A tryptophan on a loop, next to a run of residues rich in glycine, marks one end of the binding site on NusG, a bacterial transcription termination and antitermination protein. The starting binder was a 75-residue miniprotein with two helices. All structures here were modeled, so every effect on binding is a prediction rather than a measurement.

Target sequence: MEYRWYAIQTTAGHENKVRSLIERKIQSDPRPPEERPIRQVMVPTETVTEIKNGKKVTVERKKYPGYVLVEMVMNQETAAIISGIQGVIKFVGQGWTPQPLRQEEVNRLLGIEVPSEEEEKEEIPLMVGQVVEITEGPFTDFSGTVQEVLPDKGKVRVSVSLFGRPTTVELDYLQLRAH

Starting binder: NELLEELKKEYMRLMEIDMEIFRKYILIADWLRENGYSLEIRDQFNKDHMEMAAYYDGLIRATLEAIKKLEEALQ

Co-folded model of the target and the binder:
């Protein structure tokens, strides 16, 4: 049996309820823990410090609202169990065969860092209004329009479309190429 | 049936987009957090992603329903 991680899309705000219901399914299985087809469930979170009434308050936030991660063996029984949980919309990318997460995605979602190296590149002059392609980082293959050049910081503010919304992000010259 | 085959191809295409949207979402969500963008910007990004994901959920559901109806009609 091969355990893989799957991303589960849930109704917004129901992530912890879905996690709890899956936890109950796991704990109610009479098999030994190492033989259970659904092994773990996780809602990735971060800690944020806020100031309320002059006091620092620590608040836990979900890193990826709308998603729950499940480690399980994929078969008809396990898929039916997860899909039957109230608040579950679907497995992410579920076609005729549900797609597990790649190991690099699992590492990222579980907070395991993977080393990466960046090569230095020669500076390329860029001008406001110029269309650029982003060549490095999470915006790789996005195109954007230069909004502002910040030569003293070596940065460029670029307007990119993020899920249909123009958003200005600050990137290094080295991450950009003239389109 | 050619229509049925076209619908099944569309369903698979939509599922590939669903995975791609998720993958880009987690990369950019992490980047915004790691680079100190405000909670306002990050929350708006989360909302915009949820709207895009919901749009494709609707297309996926409609496509799957069309496949089901056509399969029944071909019985």
């Amino acid at each position: 049996m091969e355990y893989r991680w799957y991303a589960i899309q849930t109704t917004a705000g129901h992530e912890n309820k879905v996690r709890s219901l899956i936890e109950r399914k796991i704990q109610s299985d009479p098999r030994p823990p190492e033989e259970r087809p659904i092994r773990q469930v996780m809602v990735p979170t971060e800690t944020v410090t806020e100031i309320k009434n002059g006091k620092k308050v620590t608040v836990e936030r979900k890193k990826y609202p709308g998603y729950v991660l499940v480690e399980m063996v994929m078969n008809q029984e396990t898929a039916a169990i997860i899909s039957g949980i109230q608040g579950v919309i679907k497995f992410v990318g579920q076609g005729w065969t549900p797609q597990p997460l790649r190991q690099e995605e699992v590492n990222r979602l579980l907070g395991i860092e993977v080393p990466s190296e960046e090569e230095e590149k020669e500076e390329i002059p860029l001008m406001v209004g110029q269309v650029v392609e982003i060549t490095e980082g999470p915006f790789t293959d996005f195109s954007g329009t230069v909004q502002e050049v910040l030569p003293d910081k070596g940065k460029v503010r670029v307007s990119v479309s993020l899920f249909g919304r123009p958003t200005t992000v600050e990137l290094d010259y080295l991450q950009l190429r003239a389109h | 049936n050619e229509l049925l085959e076209e619908l099944k191809k569309e369903y698979m295409r939509l599922m590939e987009i669903d995975m791609e949207i998720f993958r880009k979402y987690i990369l950019i969500a992490d980047w915004l957090r790691e680079n100190g963008y405000s909670l306002e910007i990050r929350d708006q990004f989360n909302k915009d992603h949820m709207e895009m994901a919901a749009y494709y959920d609707g297309l996926i559901r409609a496509t799957l329903e069309a496949i089901k109806k056509l399969e029944e009609a071909l019985q």

The binder's first helix ran from the target's Trp96, past Val92 and Tyr67, to Tyr64 and Phe139. Its second helix returned by the target's Arg61, Phe163 and Gln9. Each variant was made from, and compared with, the best design so far, called the incumbent.

D57N+L59K altered the second helix. The binder's Asp57 had formed a hydrogen bond to the target's Gln9 and a salt bridge with its Lys90, while Leu59 had no lasting contact. Predicted affinity was higher, and the variant became the incumbent. Asn57 hydrogen-bonded to both target residues, and Lys59 stayed clear of the target. A neutral amide may satisfy these partners at a lower cost in shed water than a carboxylate, although neither substitution was tested alone.

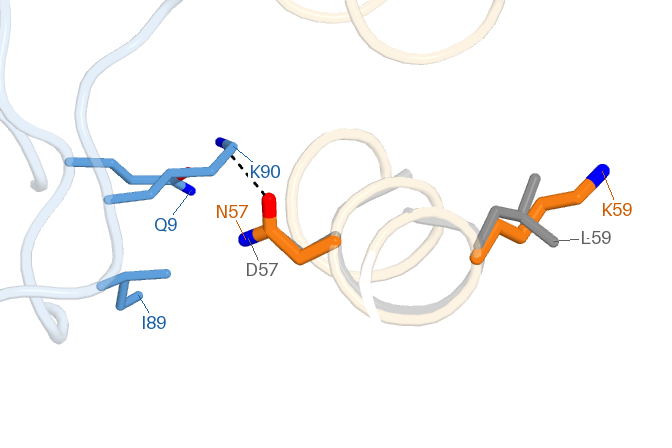
D57N+L59K near the target's Gln9, Ile89 and Lys90, with old side chains in gray, new ones in orange and target residues in blue. Dashes in these pictures mark polar contacts in a single prediction; the discussion ignores those that don't recur across predictions.

L39I replaced a second-helix leucine that lay against the target's Arg61. It was predicted to be neutral, and the incumbent stayed. Isoleucine made the same contact, suggesting that either isomer can cover the hydrocarbon part of the arginine.

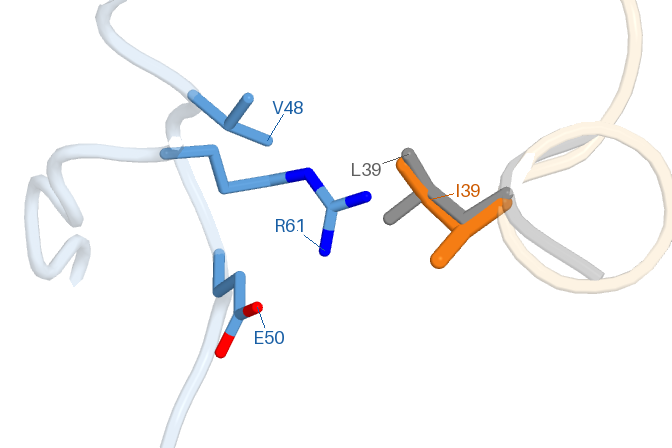
L39I beside the target's Val48, Glu50 and Arg61.

L64P changed a leucine, late in the second helix, that grazed the target's Trp96. The substitution was predicted to be severely damaging and was dropped. The variant could not be placed reliably on the target. Proline lacks the amide hydrogen that a helix needs, so a distorted helix is a likelier cause than the loss of so light a contact.

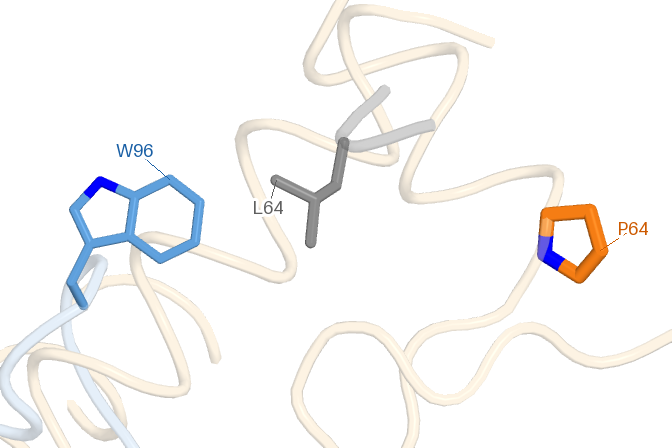
L64P laid onto the earlier design's pose, near the target's Trp96.

F22Y+I26M altered the middle of the first helix. The binder's Phe22 had nestled among the target's Ala7, Tyr67, Val92 and Leu101, and Ile26 had touched the target's Tyr64 and Leu109. Predicted affinity was far lower, and both were discarded. Modeling gave no dependable binding mode. A hydroxyl may be costly to bury in that hydrophobic pocket, but the flexible methionine could share the blame.

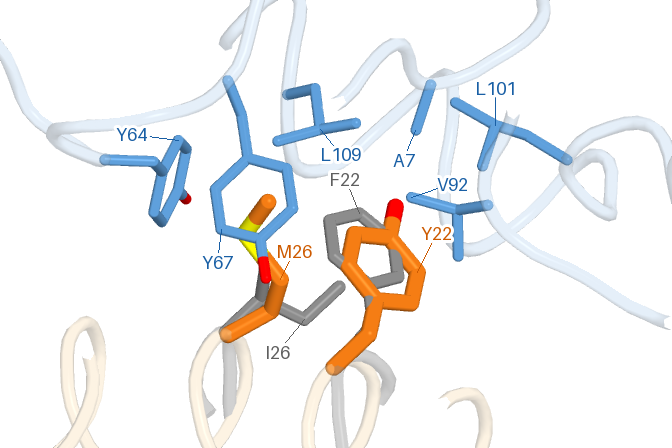
F22Y+I26M with the target's Ala7, Tyr64, Tyr67, Val92, Leu101 and Leu109.

In E34K+D43A, the binder gave up a glutamate that brushed the target's Arg108 and an aspartate that formed a salt bridge with its Arg61. The pair was expected to hurt and was not kept. Lys34 paired with the target's Glu113 but also brought positive charge near Arg108, and Ala43 no longer reached the target. The repulsion, the lost bridge or both probably outweighed the new pairing.

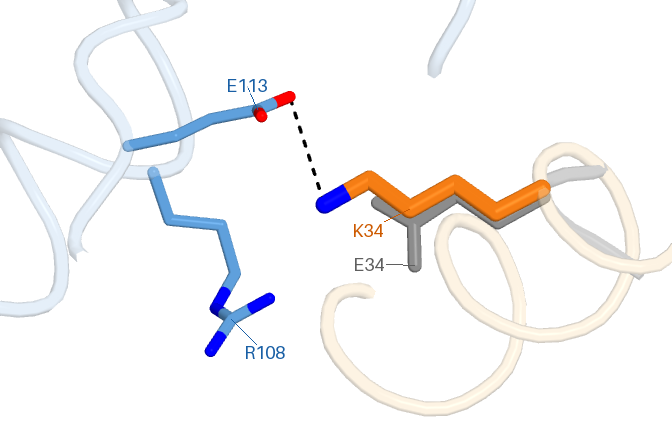
E34K near the target's Arg108 and Glu113.

D48Y+A53P fell in the second helix, where Asp48 had a salt bridge with the target's Arg165 and Ala53 lightly met its Gln9 and Tyr67. Predicted affinity was essentially unchanged, so the incumbent stood. Tyr48 leaned on the target's Phe163 instead, and Pro53 kept the alanine's light contacts. Aromatic contact may have made up for the salt bridge. The contacts did not explain why this helix accepted proline here but not at position 64.

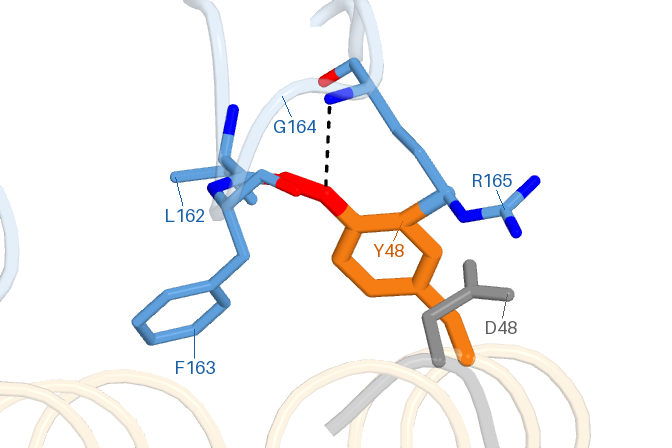
D48Y beside the target's Leu162, Phe163, Gly164 and Arg165.

M15A shortened a first-helix side chain that lay across the target's Gly93, Gln94 and Gly95. It was predicted to be advantageous and was carried forward. Ala15 only skimmed the loop, but the binder's Tyr11 gained a hydrogen bond to the backbone of the target's Gly95, and the binder's Met19 reached the target's Gln99. Removing bulk probably let the loop settle against the helix. A side chain can touch the target and still be in the way.

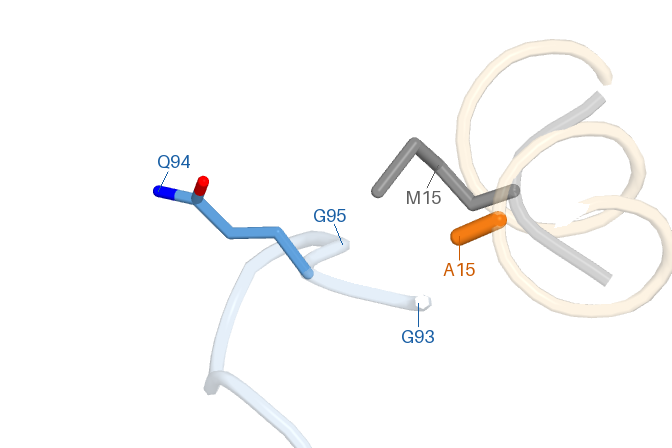
M15A facing the target's Gly93, Gln94 and Gly95.

L39Q+H49R replaced the binder's leucine beside the target's Arg61, together with a histidine that hydrogen-bonded to the target's Tyr67 and lay against that ring and Phe163. The pair was expected to hurt badly and was rejected. Gln39 still met Arg61. Arg49 stayed against both rings but bonded to the backbone of the target's Pro65 instead of to Tyr67. A long, charged side chain may suit this aromatic setting poorly, though the added polarity at position 39 could also have mattered.

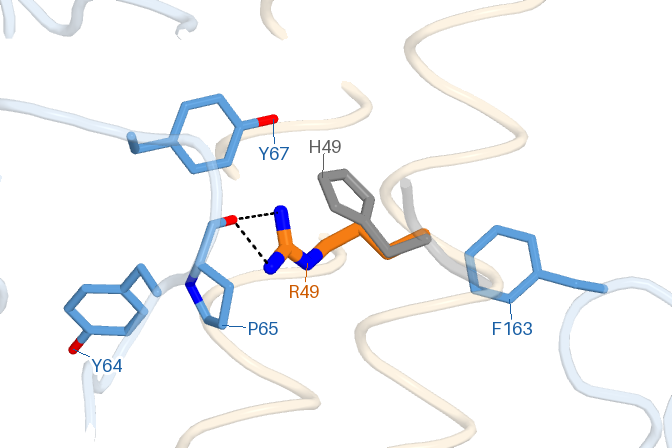
H49R among the target's Tyr64, Pro65, Tyr67 and Phe163.

M19I+R33Q changed two first-helix residues. Met19 had covered the target's Val92, Gly93 and Gln99, while Arg33 had rested against the target's Glu46 and Lys63, despite sharing the lysine's charge. Predicted affinity was lower, and the incumbent remained. Ile19 lost Gly93, and Gln33 made only faint contact with the arginine's partners. Both replacements are shorter, so lost coverage may have counted for more than relief from the like charge.

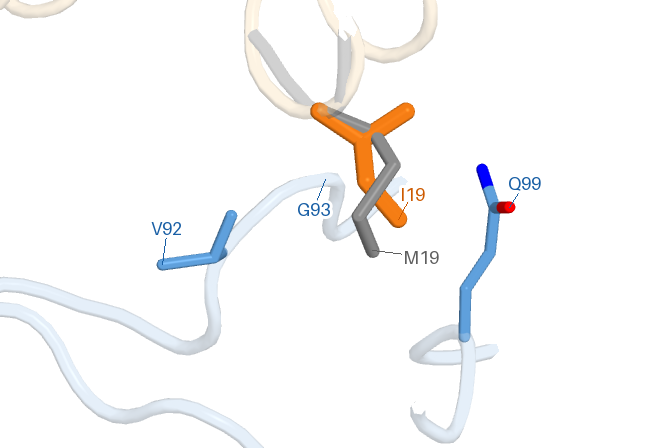
M19I next to the target's Val92, Gly93 and Gln99.

M12V+A15D lay opposite the target's tryptophan loop. The binder's Met12 had pressed against Gly95 and Trp96 there, and its Ala15 had just reached the loop. The combination was predicted to be highly damaging and was set aside. Val12 kept only a weak touch on Trp96. Asp15 hydrogen-bonded to the backbone of the target's Gln94 and Gly95, but the binder's Asp18, Asn57 and Leu64 all lost interactions. Those new bonds may not have repaid the cost of fitting a charge into a tight space, and the smaller valine may have added to the loss.

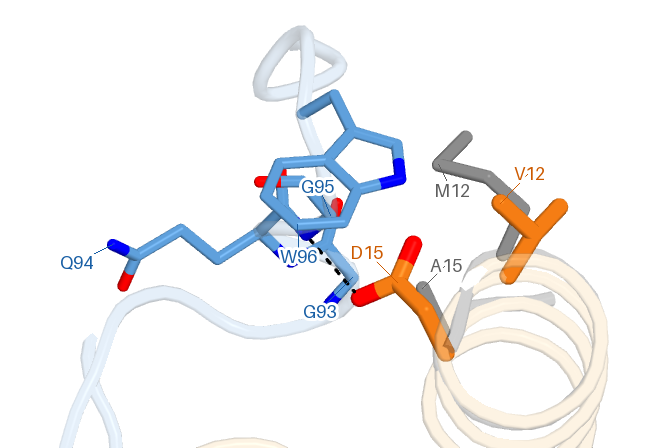
M12V+A15D along the target's Gly93, Gln94, Gly95 and Trp96.

A15L+R23D enlarged the same loop-facing alanine and reversed the charge of the binder's Arg23, which had formed a salt bridge with the target's Glu105 while lying close to its Arg102. Predicted affinity was much lower, and neither was retained. Asp23 paired with Arg102 but now faced the like charge of Glu105. Leu15 lay against the target's Gln94 and Gly95, and the binder's Tyr11 lost its bond to Gly95. That loss fits the idea that bulk at position 15 holds the loop away, although the charge reversal could also be responsible.

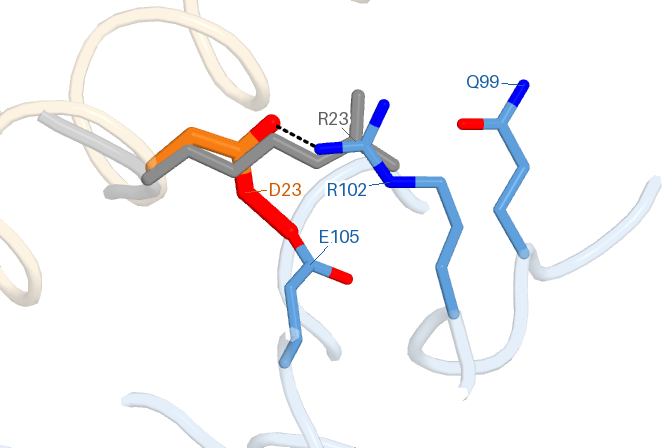
R23D near the target's Gln99, Arg102 and Glu105.

A62E replaced a second-helix alanine that made no regular contact with the target. It was predicted to be tolerated, with no gain to displace the incumbent. Glu62 also stayed off the interface, presumably leaving its charge in water.

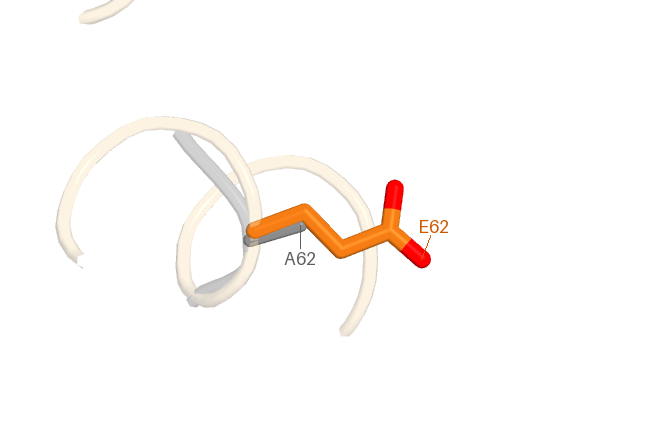
A62E, with no target residue close enough to be drawn.

M12I exchanged the binder's methionine over the target's Gly95 and Trp96 for a branched side chain. Predicted affinity hardly moved, and methionine was kept. Ile12 lost the glycine but held the tryptophan, suggesting that hydrophobic cover for the indole ring was the more useful contact.

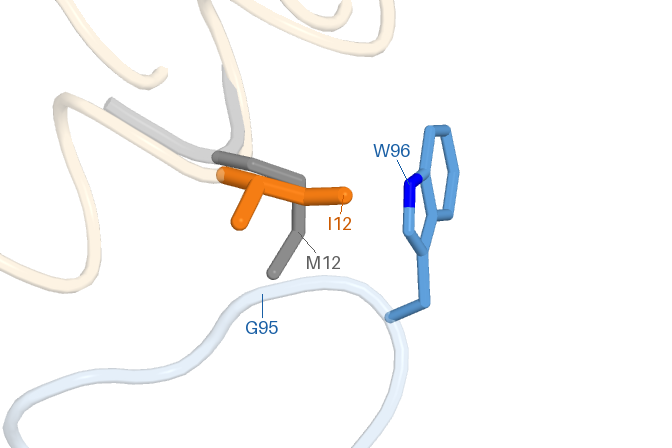
M12I beside the target's Gly95 and Trp96.

F22H+K24L replaced the binder's pocket-filling phenylalanine and a lysine that hydrogen-bonded to the backbone of the target's Pro138 and Thr140 and touched its Phe142. The pair was expected to hurt greatly and was discarded. His22 hydrogen-bonded to the target's Tyr67 and met Gln9 and Val92, but left Ala7, Leu101 and Leu109. Leu24 could not form the lysine's bonds and only grazed the target's Leu162 and Phe163. A smaller, polar ring probably filled the pocket poorly, though both substitutions removed interactions.

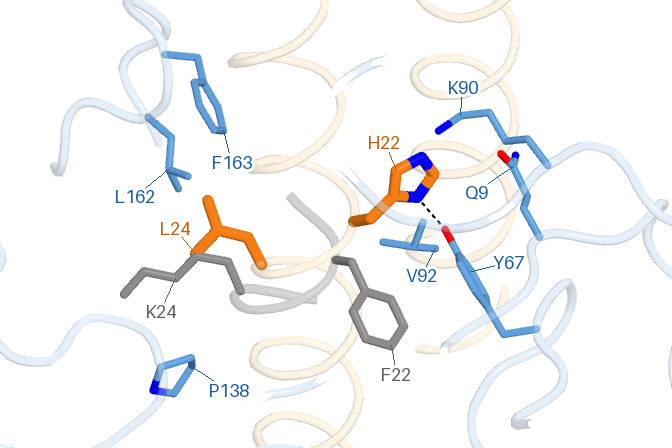
F22H+K24L with the target's Gln9, Tyr67, Lys90, Val92, Pro138, Leu162 and Phe163.

F22R changed only the phenylalanine held among the target's Ala7, Tyr67, Val92, Leu101 and Leu109. Predicted affinity was far lower, and the incumbent again stood. Arg22 kept Tyr67 and hydrogen-bonded to the target's Gln9, but abandoned the aliphatic residues and approached the positive charge of the target's Lys90. All the replacements tried here added polarity, and this unaccompanied one gave the clearest evidence that the pocket favors a nonpolar occupant.

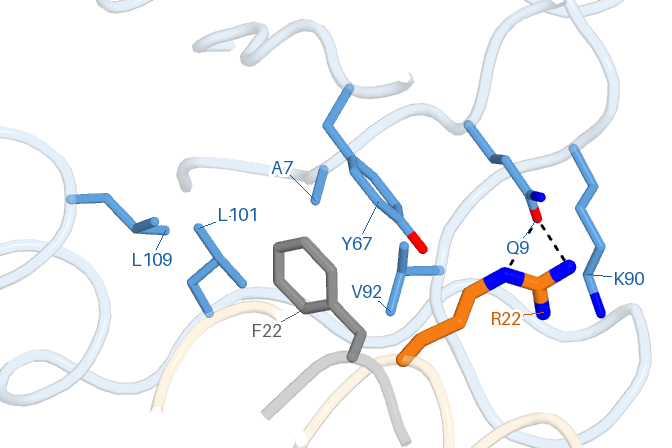
F22R among the target's Ala7, Gln9, Tyr67, Lys90, Val92, Leu101 and Leu109.

K8E+I26L altered the binder's lysine against the target's Trp96 and its isoleucine against the target's Tyr64 and Leu109. The pair was predicted to make little difference and was not adopted. Glu8 still touched the tryptophan, and Leu26 kept Tyr64 while losing Leu109. Position 8 perhaps contributed through its methylene groups, which lysine and glutamate both supply.

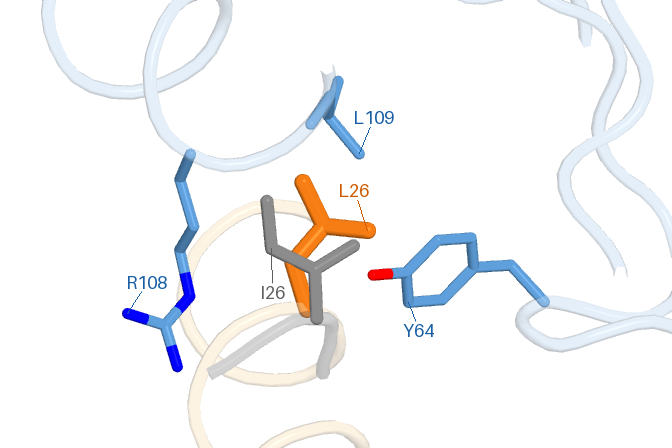
I26L near the target's Tyr64, Arg108 and Leu109.

L27I+M52E changed one residue in each helix. Leu27 had touched the target's Arg108 and Pro138, and Met52 had lain against the target's Phe163. The pair was expected to help, and it became the incumbent. Ile27 kept both of the leucine's partners, whereas Glu52 had no persistent contact, and the binder's Met19, Ile21 and Lys24 lost interactions. The contacts did not explain the gain, and neither substitution can be credited separately.

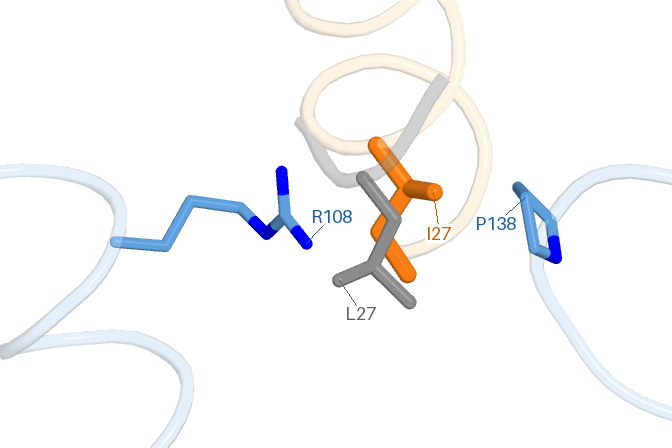
L27I beside the target's Arg108 and Pro138.

I28Y put an aromatic ring in place of a first-helix isoleucine resting on the target's Pro138 and Phe139. It was predicted to be tolerated without benefit, so isoleucine stayed. Tyr28 held the same partners, while the binder's Ile27 lost its contacts. The site apparently had room for the ring but offered it little more to grip.

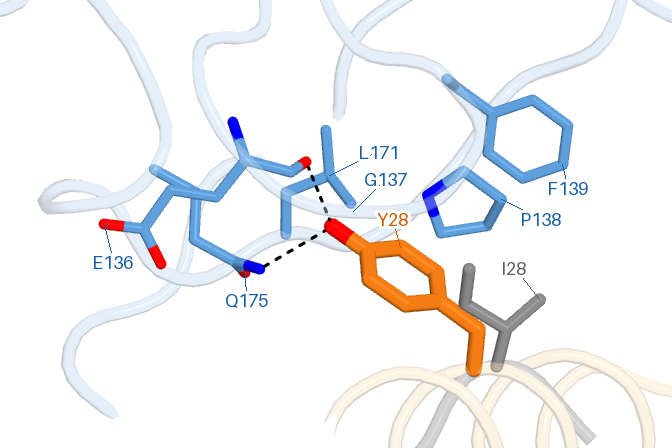
I28Y near the target's Glu136, Gly137, Pro138, Phe139, Leu171 and Gln175.

The best design overall carried M15A, L27I, M52E, D57N and L59K. Its predicted affinity was far higher than that of the starting binder, and its interface was modeled with confidence.

Final binder: NELLEELKKEYMRLAEIDMEIFRKYIIIADWLRENGYSLEIRDQFNKDHMEEAAYYNGKIRATLEAIKKLEEALQ

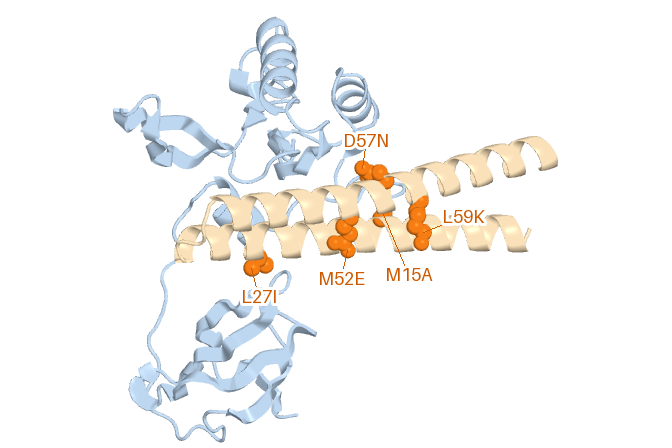
The whole final complex, with the target in pale blue, the binder in pale orange and side chains that differ from the start as orange spheres.

For this target, the predictions favor a nonpolar ring at binder position 22, seated among NusG's Ala7, Tyr67, Val92 and Leu109, and a small residue at position 15, which appears to let the binder's Tyr11 bond to the backbone of the tryptophan loop. Methionine or isoleucine at binder position 12 suits the target's Trp96, and hydrophobic side chains at 26, 27 and 28 suit its Tyr64, Pro138 and Phe139. On evidence from paired substitutions, the predictions also favor Asn57 in the binder facing the target's Gln9 and Lys90, His49 facing Tyr67, Arg23 facing Glu105 and Asp43 facing Arg61, along with the long side chains of the binder's Met19 and Arg33. Binder positions 8 and 62 appear permissive of charge. The predictions argue against polar or charged groups at position 22, proline at 64 and, less certainly, bulk or charge at 15.